Reshaping a nanobody interface with inorganic triphosphatase

The nanobody covered a patch of inorganic triphosphatase from Enterobacterales that was built mainly from β-strands, with loops and a short stretch of helix at its edges. Aliphatic and aromatic side chains shared this surface with threonines and acidic residues. The structures and binding effects described here, however reasonable, were computed rather than measured.

The target sequence was: MRQLEIELKLSVRPEAIKRIREKIICFRYTHFSLHKLSNIYFETVDHQLRRWDMGLRIRGCDGRYEMTIKTAGKVIGGLHQRPEYNVEINKLELNLLAFSREIWLKNTNIARLQSQLTTLFYTDFSREKWIVTYQGSEIKIVLYQGSIYAGARKKPIMEIELELKKGTLIELLEFVNIEGLRLANKSKAERGYSLVQHSDYDYIDTIYFLPHCNWHTMPIEQGLN

The starting nanobody was: QVQLQESGGGLVQAGGSLRLSCAASGRTFNRYAMGWFRQAPGKEREFVAAIDGGNGDTYDADSVKGRFAISRDNAKNTVYLQMNSLKPEDTAVYYCAAGLVLRPRGKGFEDYYWGQGTQVTVSS

In silico complex, binder last:
Amino acid sequence: MRQLEIELKLSVRPEAIKRIREKIICFRYTHFSLHKLSNIYFETVDHQLRRWDMGLRIRGCDGRYEMTIKTAGKVIGGLHQRPEYNVEINKLELNLLAFSREIWLKNTNIARLQSQLTTLFYTDFSREKWIVTYQGSEIKIVLYQGSIYAGARKKPIMEIELELKKGTLIELLEFVNIEGLRLANKSKAERGYSLVQHSDYDYIDTIYFLPHCNWHTMPIEQGLN
Amino acid sequence: QVQLQESGGGLVQAGGSLRLSCAASGRTFNRYAMGWFRQAPGKEREFVAAIDGGNGDTYDADSVKGRFAISRDNAKNTVYLQMNSLKPEDTAVYYCAAGLVLRPRGKGFEDYYWGQGTQVTVSS
């Protein structure tokens, strides 16, 4: 059972990156290495995975590949939690049979499904992490920079996620008060789907509760980072 | 398990045209993005054009935009590169490639299947 946590997802204007870094170094912090991640997202032409409320990707990092499938989840207290299944693979090819059989309906022809999957979009981004102690609160900060690609179309990824590990929401909100940040309400997977459909966002497809807190963007757990 | 065979290269005068073909064998042809890279003597292999497997979207390098057109015939498991208004700078070995994603540049996901290449020479 996963613990409920307070997390903010915000879009970042390019000029705000310097401000974020400058604010972090004003406090006690731990910096983690920057990682470059690539992801390929898959779907069938008739959107079969979307109908099952599933997401499928291969992630590449440091010459290693990992397949991930997120399945239909449940909503707890306004958060949407989805089971995530991961399998490391040695070759850049789908192998759906490597996942546990229970994620599929009993009569699913897995080989046929796999033959119908194609690349929908892909992402390239850097991911950089800190843990900052701010006025007694402990805040995990993750900065994403890169791009989403769907054929010839391209959109930037410039996002920050802040997770309150310890302390109060007020301190998190004070910390995130940085010029050039705006609340984000879509996952990278949703943004990729929108890019494929030739729109910035063709509609908000998120089924989430946001209790009366406009700065809280539920990271869509169905989305694949 | 995908094998690629290029054809259609040759010698042509500047301003001329060629059509390259790449025949693919394998059961997953329609799943793969297909495309072309080229390598001039002494230079690194560079992206030319690609066509996606699913929706058939195409994309090409700026250096060939408007002059080259990529297409695919899934019934024949073949991808084509129509090259028009050829320039001496287009002289290179052209390689057919297949992968889940064909990237113009960058790192990751570059585990492609490659053909053996076909020479294109453009004389001035």

Residues were numbered sequentially along each chain, without an antibody numbering scheme. In the binder's CDR3, L100, V101 and F109 gathered around target I40, while R103 and Y113 reached target D124 and E93, respectively. CDR2 lay against the target from G151 to R153, and R31 of CDR1 rested on target L117. Each mutant was made from, and compared with, the best design so far, called the baseline.

The first mutant combined R31->K in CDR1 with R103->F and Y113->F in CDR3, and predicted affinity decreased. K31 traded the contact with target L117 for a hydrogen bond to the backbone of target S115. R103 had lain against target Y122 and formed a salt bridge with D124, and Y113 had hydrogen-bonded to target E93, but neither phenylalanine found a lasting partner. The binder also shifted, and its Y59 left target G151 and A152. The lost polar interactions were a plausible cause, although no single substitution could be blamed.

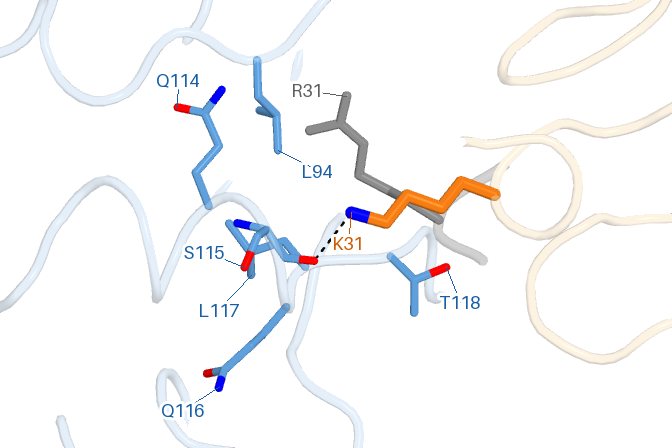
The R31->K site with target S115, L117 and their neighbors, showing the old side chain in gray, the new one in orange and the target residues in blue. Only one of the repeated predictions is pictured each time, with dashes for its possible hydrogen bonds; the description keeps to bonds found in a majority of the models.

The CDR3 substitution D111->L made the nanobody far less likely to bind, by the model. The aspartate had only grazed target Y65 and L92, yet with leucine the binder could no longer be placed on the target with confidence. Such light contacts did not explain so large an effect. The carboxylate may have helped to hold the loop in shape.

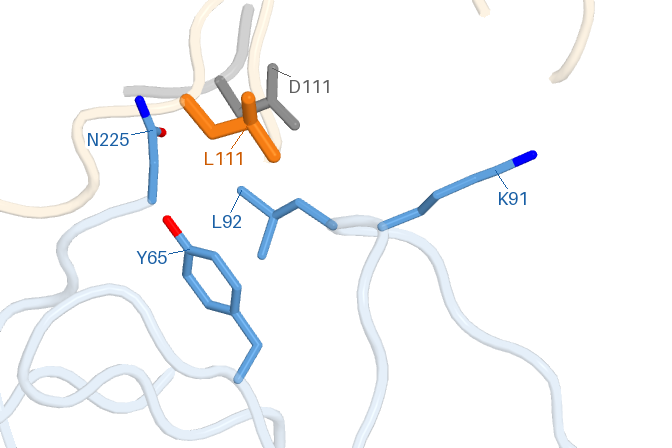
The D111->L site with target Y65, K91, L92 and N225.

With L100->Y in CDR3, predicted affinity increased. Leucine had nestled against target I40, F42 and L92, with its backbone hydrogen-bonded to target T119. Tyrosine kept all of this, extended to target E93 and added a hydrogen bond to the backbone of target L94. Binder D111 also settled against target L92. The site appeared to suit a ring that could cover the hydrophobic surface while presenting a hydroxyl to the main chain beyond it. This mutant became the baseline.

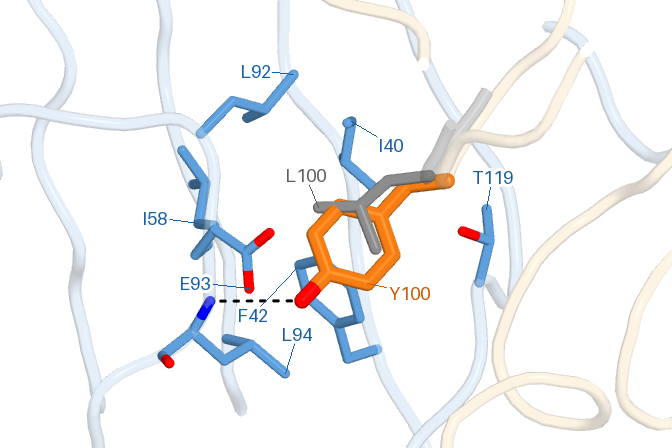
The L100->Y site among target I40, F42, L92, E93, L94 and T119.

At the same position, Y100->Q lowered predicted affinity. Glutamine still touched target F42 and L92 and retained the backbone bond to T119, but it lost target I40, E93 and the bond to L94. A new salt bridge between binder R27 and target E93 did not make up the difference. A flexible amide was probably a poor replacement for a broad ring on this surface, and Y100 was retained.

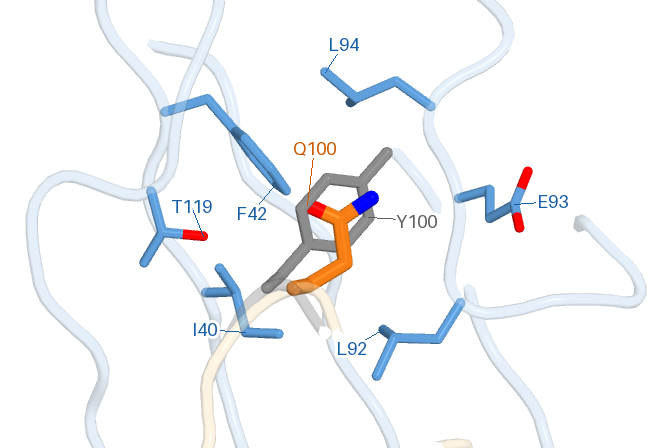
The Y100->Q site among target I40, F42, L92, E93, L94 and T119.

The mutant carrying F109->Y in CDR3 was more likely to bind, by the model. Phenylalanine had lain across a wide area that included target S38, I40, I58, Y65 and L92, whereas tyrosine made no persistent contact at all. Meanwhile, binder D111 gained a hydrogen bond to target Y65. The loop may have found a better arrangement, but the contacts alone did not explain a gain despite so much lost packing. Y109 joined Y100 in the baseline.

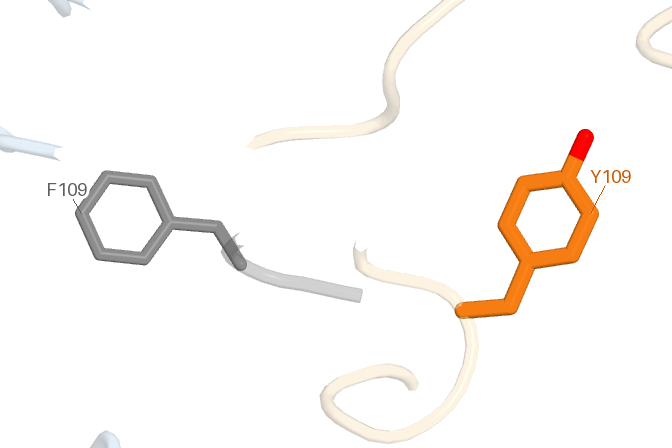
The F109->Y site, with the previous binder superimposed on the new pose and no target residue near enough to be drawn.

In CDR2, G54->V decreased predicted affinity. Glycine had been at the limit of contact with target V45 and T118. Valine packed against T118, and binder R105 no longer sat near the like charge of target K154. Both changes looked favorable, so neither accounted for the result. Glycine can adopt backbone angles that strain a β-branched residue, and the loop may have needed that freedom. G54 stayed.

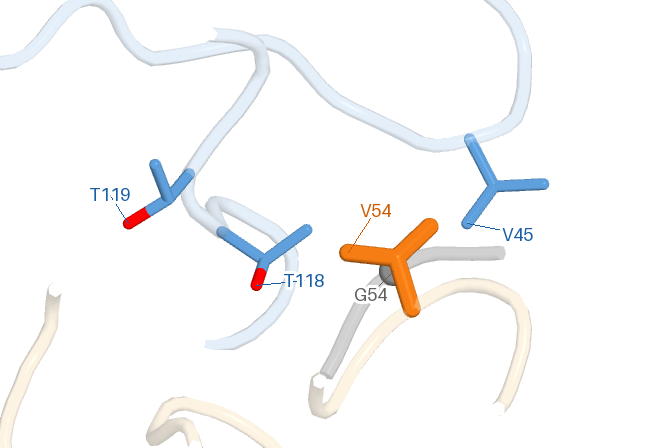
The G54->V site with target V45, T118 and T119.

The CDR3 substitution R103->P left the nanobody less likely to bind, by the model. Arginine had offered both a long side chain to lie against target Y122 and a positive charge to pair with target D124. Proline held on to neither residue, the binder moved on the surface, and its D111 came away from target L92. Proline's constraint on the backbone may have added to the cost.

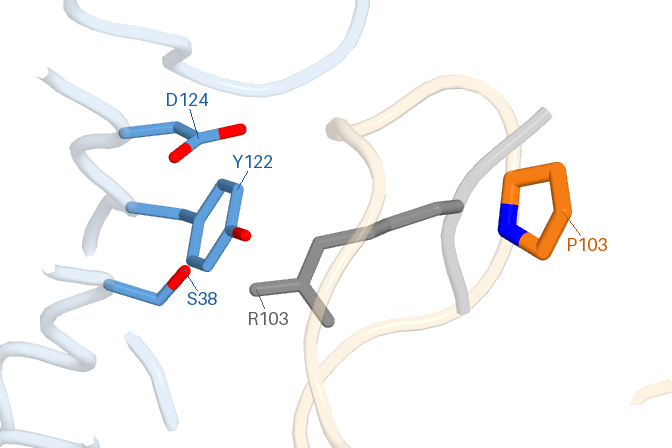
The R103->P site with target S38, Y122 and D124.

When R103->F was made alone on the same baseline, predicted affinity decreased sharply. Phenylalanine could in principle have stacked on target Y122, but it made no stable contact, and it had no charge to offer target D124. Aromatic bulk apparently did not replace what arginine supplied, and R103 was kept.

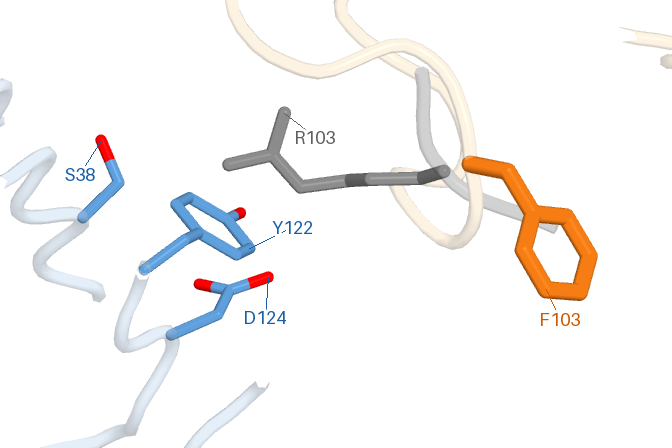
The R103->F site with target S38, Y122 and D124.

The next mutant combined R31->T, D52->Y and Y109->R, one in each CDR, and predicted affinity increased. R31 had by then been resting on target S115, and the smaller threonine only brushed that region. D52 had scarcely reached target G151, whereas tyrosine packed against it, and binder Y59 came to rest on target A152. Position 109 remained without a regular partner. Glycine leaves the backbone exposed, so target G151 may have suited a flat ring, but the gain could not be assigned to one substitution. All three entered the baseline.

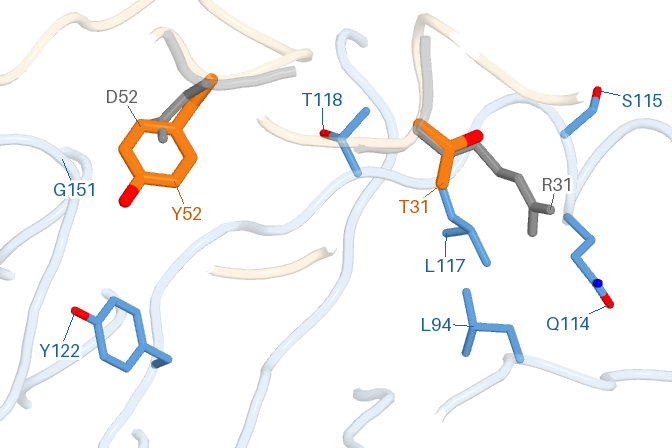
The R31->T and D52->Y sites with target residues including S115, L117, T118 and G151.

Together, T31->K in CDR1, G53->Q in CDR2 and R103->Q in CDR3 made binding less likely, by the model. The backbone of K31 hydrogen-bonded to target T118. Q53 packed against that same threonine, which glycine had hardly touched, and bonded to target T119. Q103 stayed on target Y122, but its link to D124 became a hydrogen bond without charge pairing. The pose changed, and binder Y100 lost its packing on target L94 while gaining a bond to E93. The missing salt bridge may have outweighed the new contacts, though the effects were not separated.

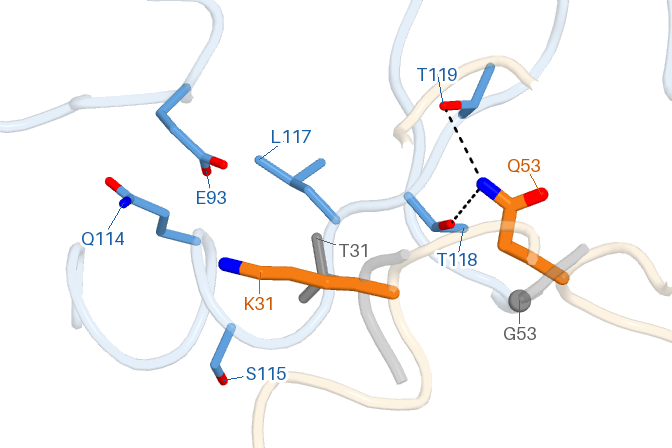
The T31->K and G53->Q sites with target residues including S115, L117, T118 and T119.

With T31->L, Y52->D and V101->I combined, predicted affinity decreased. L31 engaged target Q116 and T118 more closely than threonine had, and I101 in CDR3 added target T119 to valine's contacts with I40 and Y122. Binder R27 also paired with target E93. However, D52 did not hold target G151, binder Y59 left target A152, and binder D111 lost its bond to target Y65. The result was consistent with a useful role for Y52, without proving one, and the baseline stood.

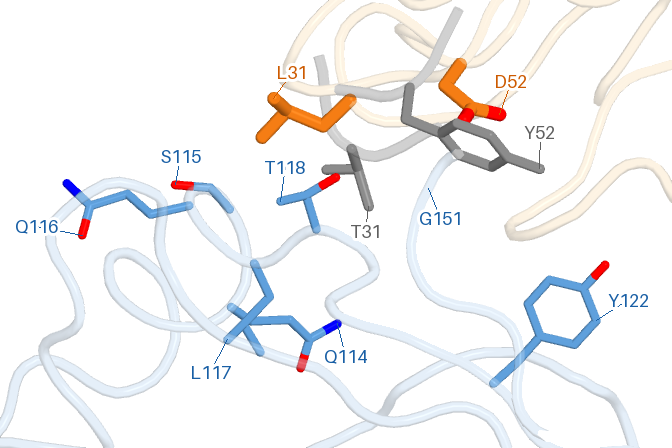
The T31->L and Y52->D sites with target residues including Q116, T118 and G151.

A mutant with Y52->F and G53->D in CDR2 and Y100->I in CDR3 was much less likely to bind, by the model. F52 still covered target G151, and D53 gained packing on target T118 and T119 and a bond to the latter's backbone. I100 kept much of tyrosine's packing but lost target L94 altogether, along with the backbone bond to T119. Binder Y59 and R103 also slipped off target A152 and Y122, respectively. Since Y100->Q had also broken the L94 bond, position 100 was a reasonable suspect, although the CDR2 substitutions could have contributed.

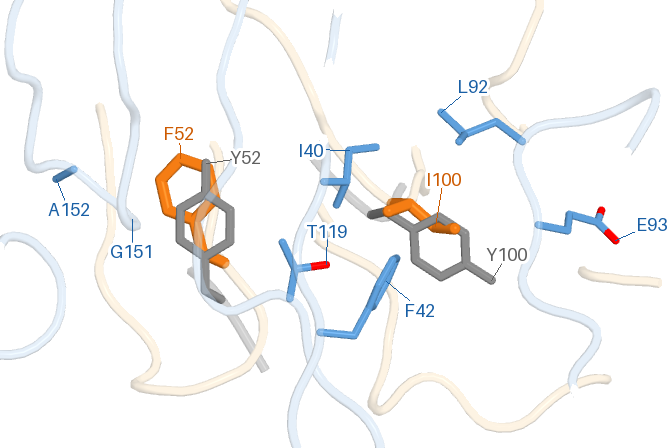
The Y100->I and Y52->F sites with target I40, F42, L92, E93, T119, G151 and A152.

The CDR2 substitution T58->L left predicted affinity essentially unchanged. Both side chains only skimmed target A152, so the added hydrophobic bulk apparently had little to pack against. T58 remained in the baseline.

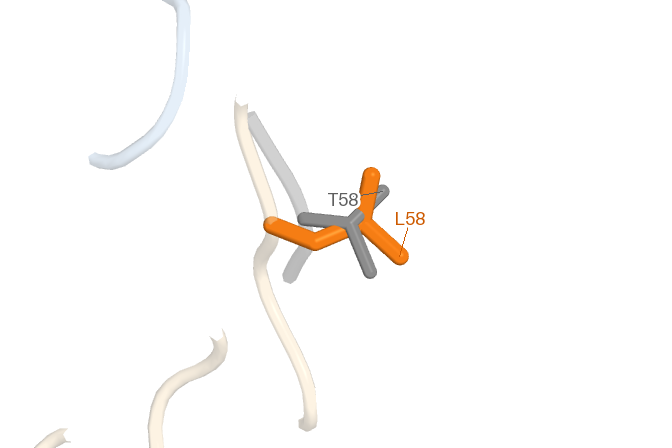
The T58->L site, with no target residue near enough to be drawn.

With R103->T in CDR3, predicted affinity decreased greatly. Threonine preserved the contact with target Y122 but formed no salt bridge with D124. Every replacement of R103 had lost that bridge and fared worse, whether or not it touched Y122, which pointed to the charge pair as the important feature. Arginine stayed.

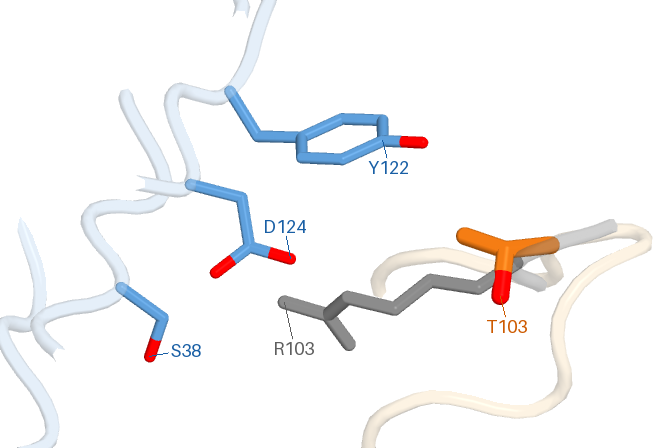
The R103->T site with target S38, Y122 and D124.

With Y59->N in CDR2, the nanobody was about as likely to bind as the baseline, by the model. Asparagine rested on target A152 just as tyrosine had, suggesting that this small contact did not require a ring. The substitution was not carried forward.

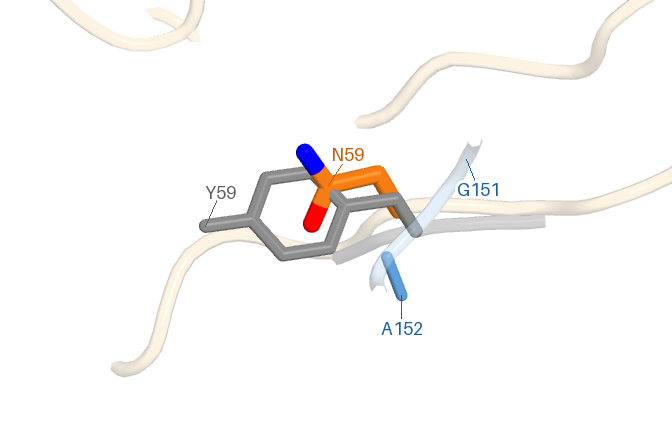
The Y59->N site with target G151 and A152.

The best design overall differed from the start by R31->T, D52->Y, L100->Y and F109->R. Its interface was modelled with confidence, and its predicted affinity was far higher than that of the starting nanobody.

Its sequence was: QVQLQESGGGLVQAGGSLRLSCAASGRTFNTYAMGWFRQAPGKEREFVAAIYGGNGDTYDADSVKGRFAISRDNAKNTVYLQMNSLKPEDTAVYYCAAGYVLRPRGKGREDYYWGQGTQVTVSS

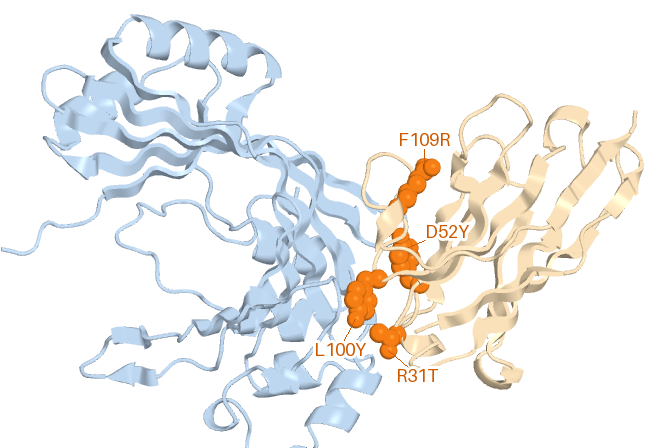
The final complex, with the target in pale blue, the binder in pale orange and the side chains that differ from the start as orange spheres.

On this target, the predictions favored an interface carried by CDR3. Position 100 did best with tyrosine, which covered target I40, F42 and L92 and hydrogen-bonded to the backbone of L94. Binder V101 supplied a small hydrophobic contact with target I40 and Y122, position 103 called for arginine's long, positive side chain to reach target D124, and binder D111 offered a polar partner to target Y65. In CDR2, Y52 against target G151 was favored as part of a set with binder T31 and R109, while positions 58 and 59 tolerated the changes tried. Position 109 did not need to touch the target. The predictions argued against an uncharged residue at 103, an amide or aliphatic side chain in place of Y100, leucine at 111 and valine in place of G54.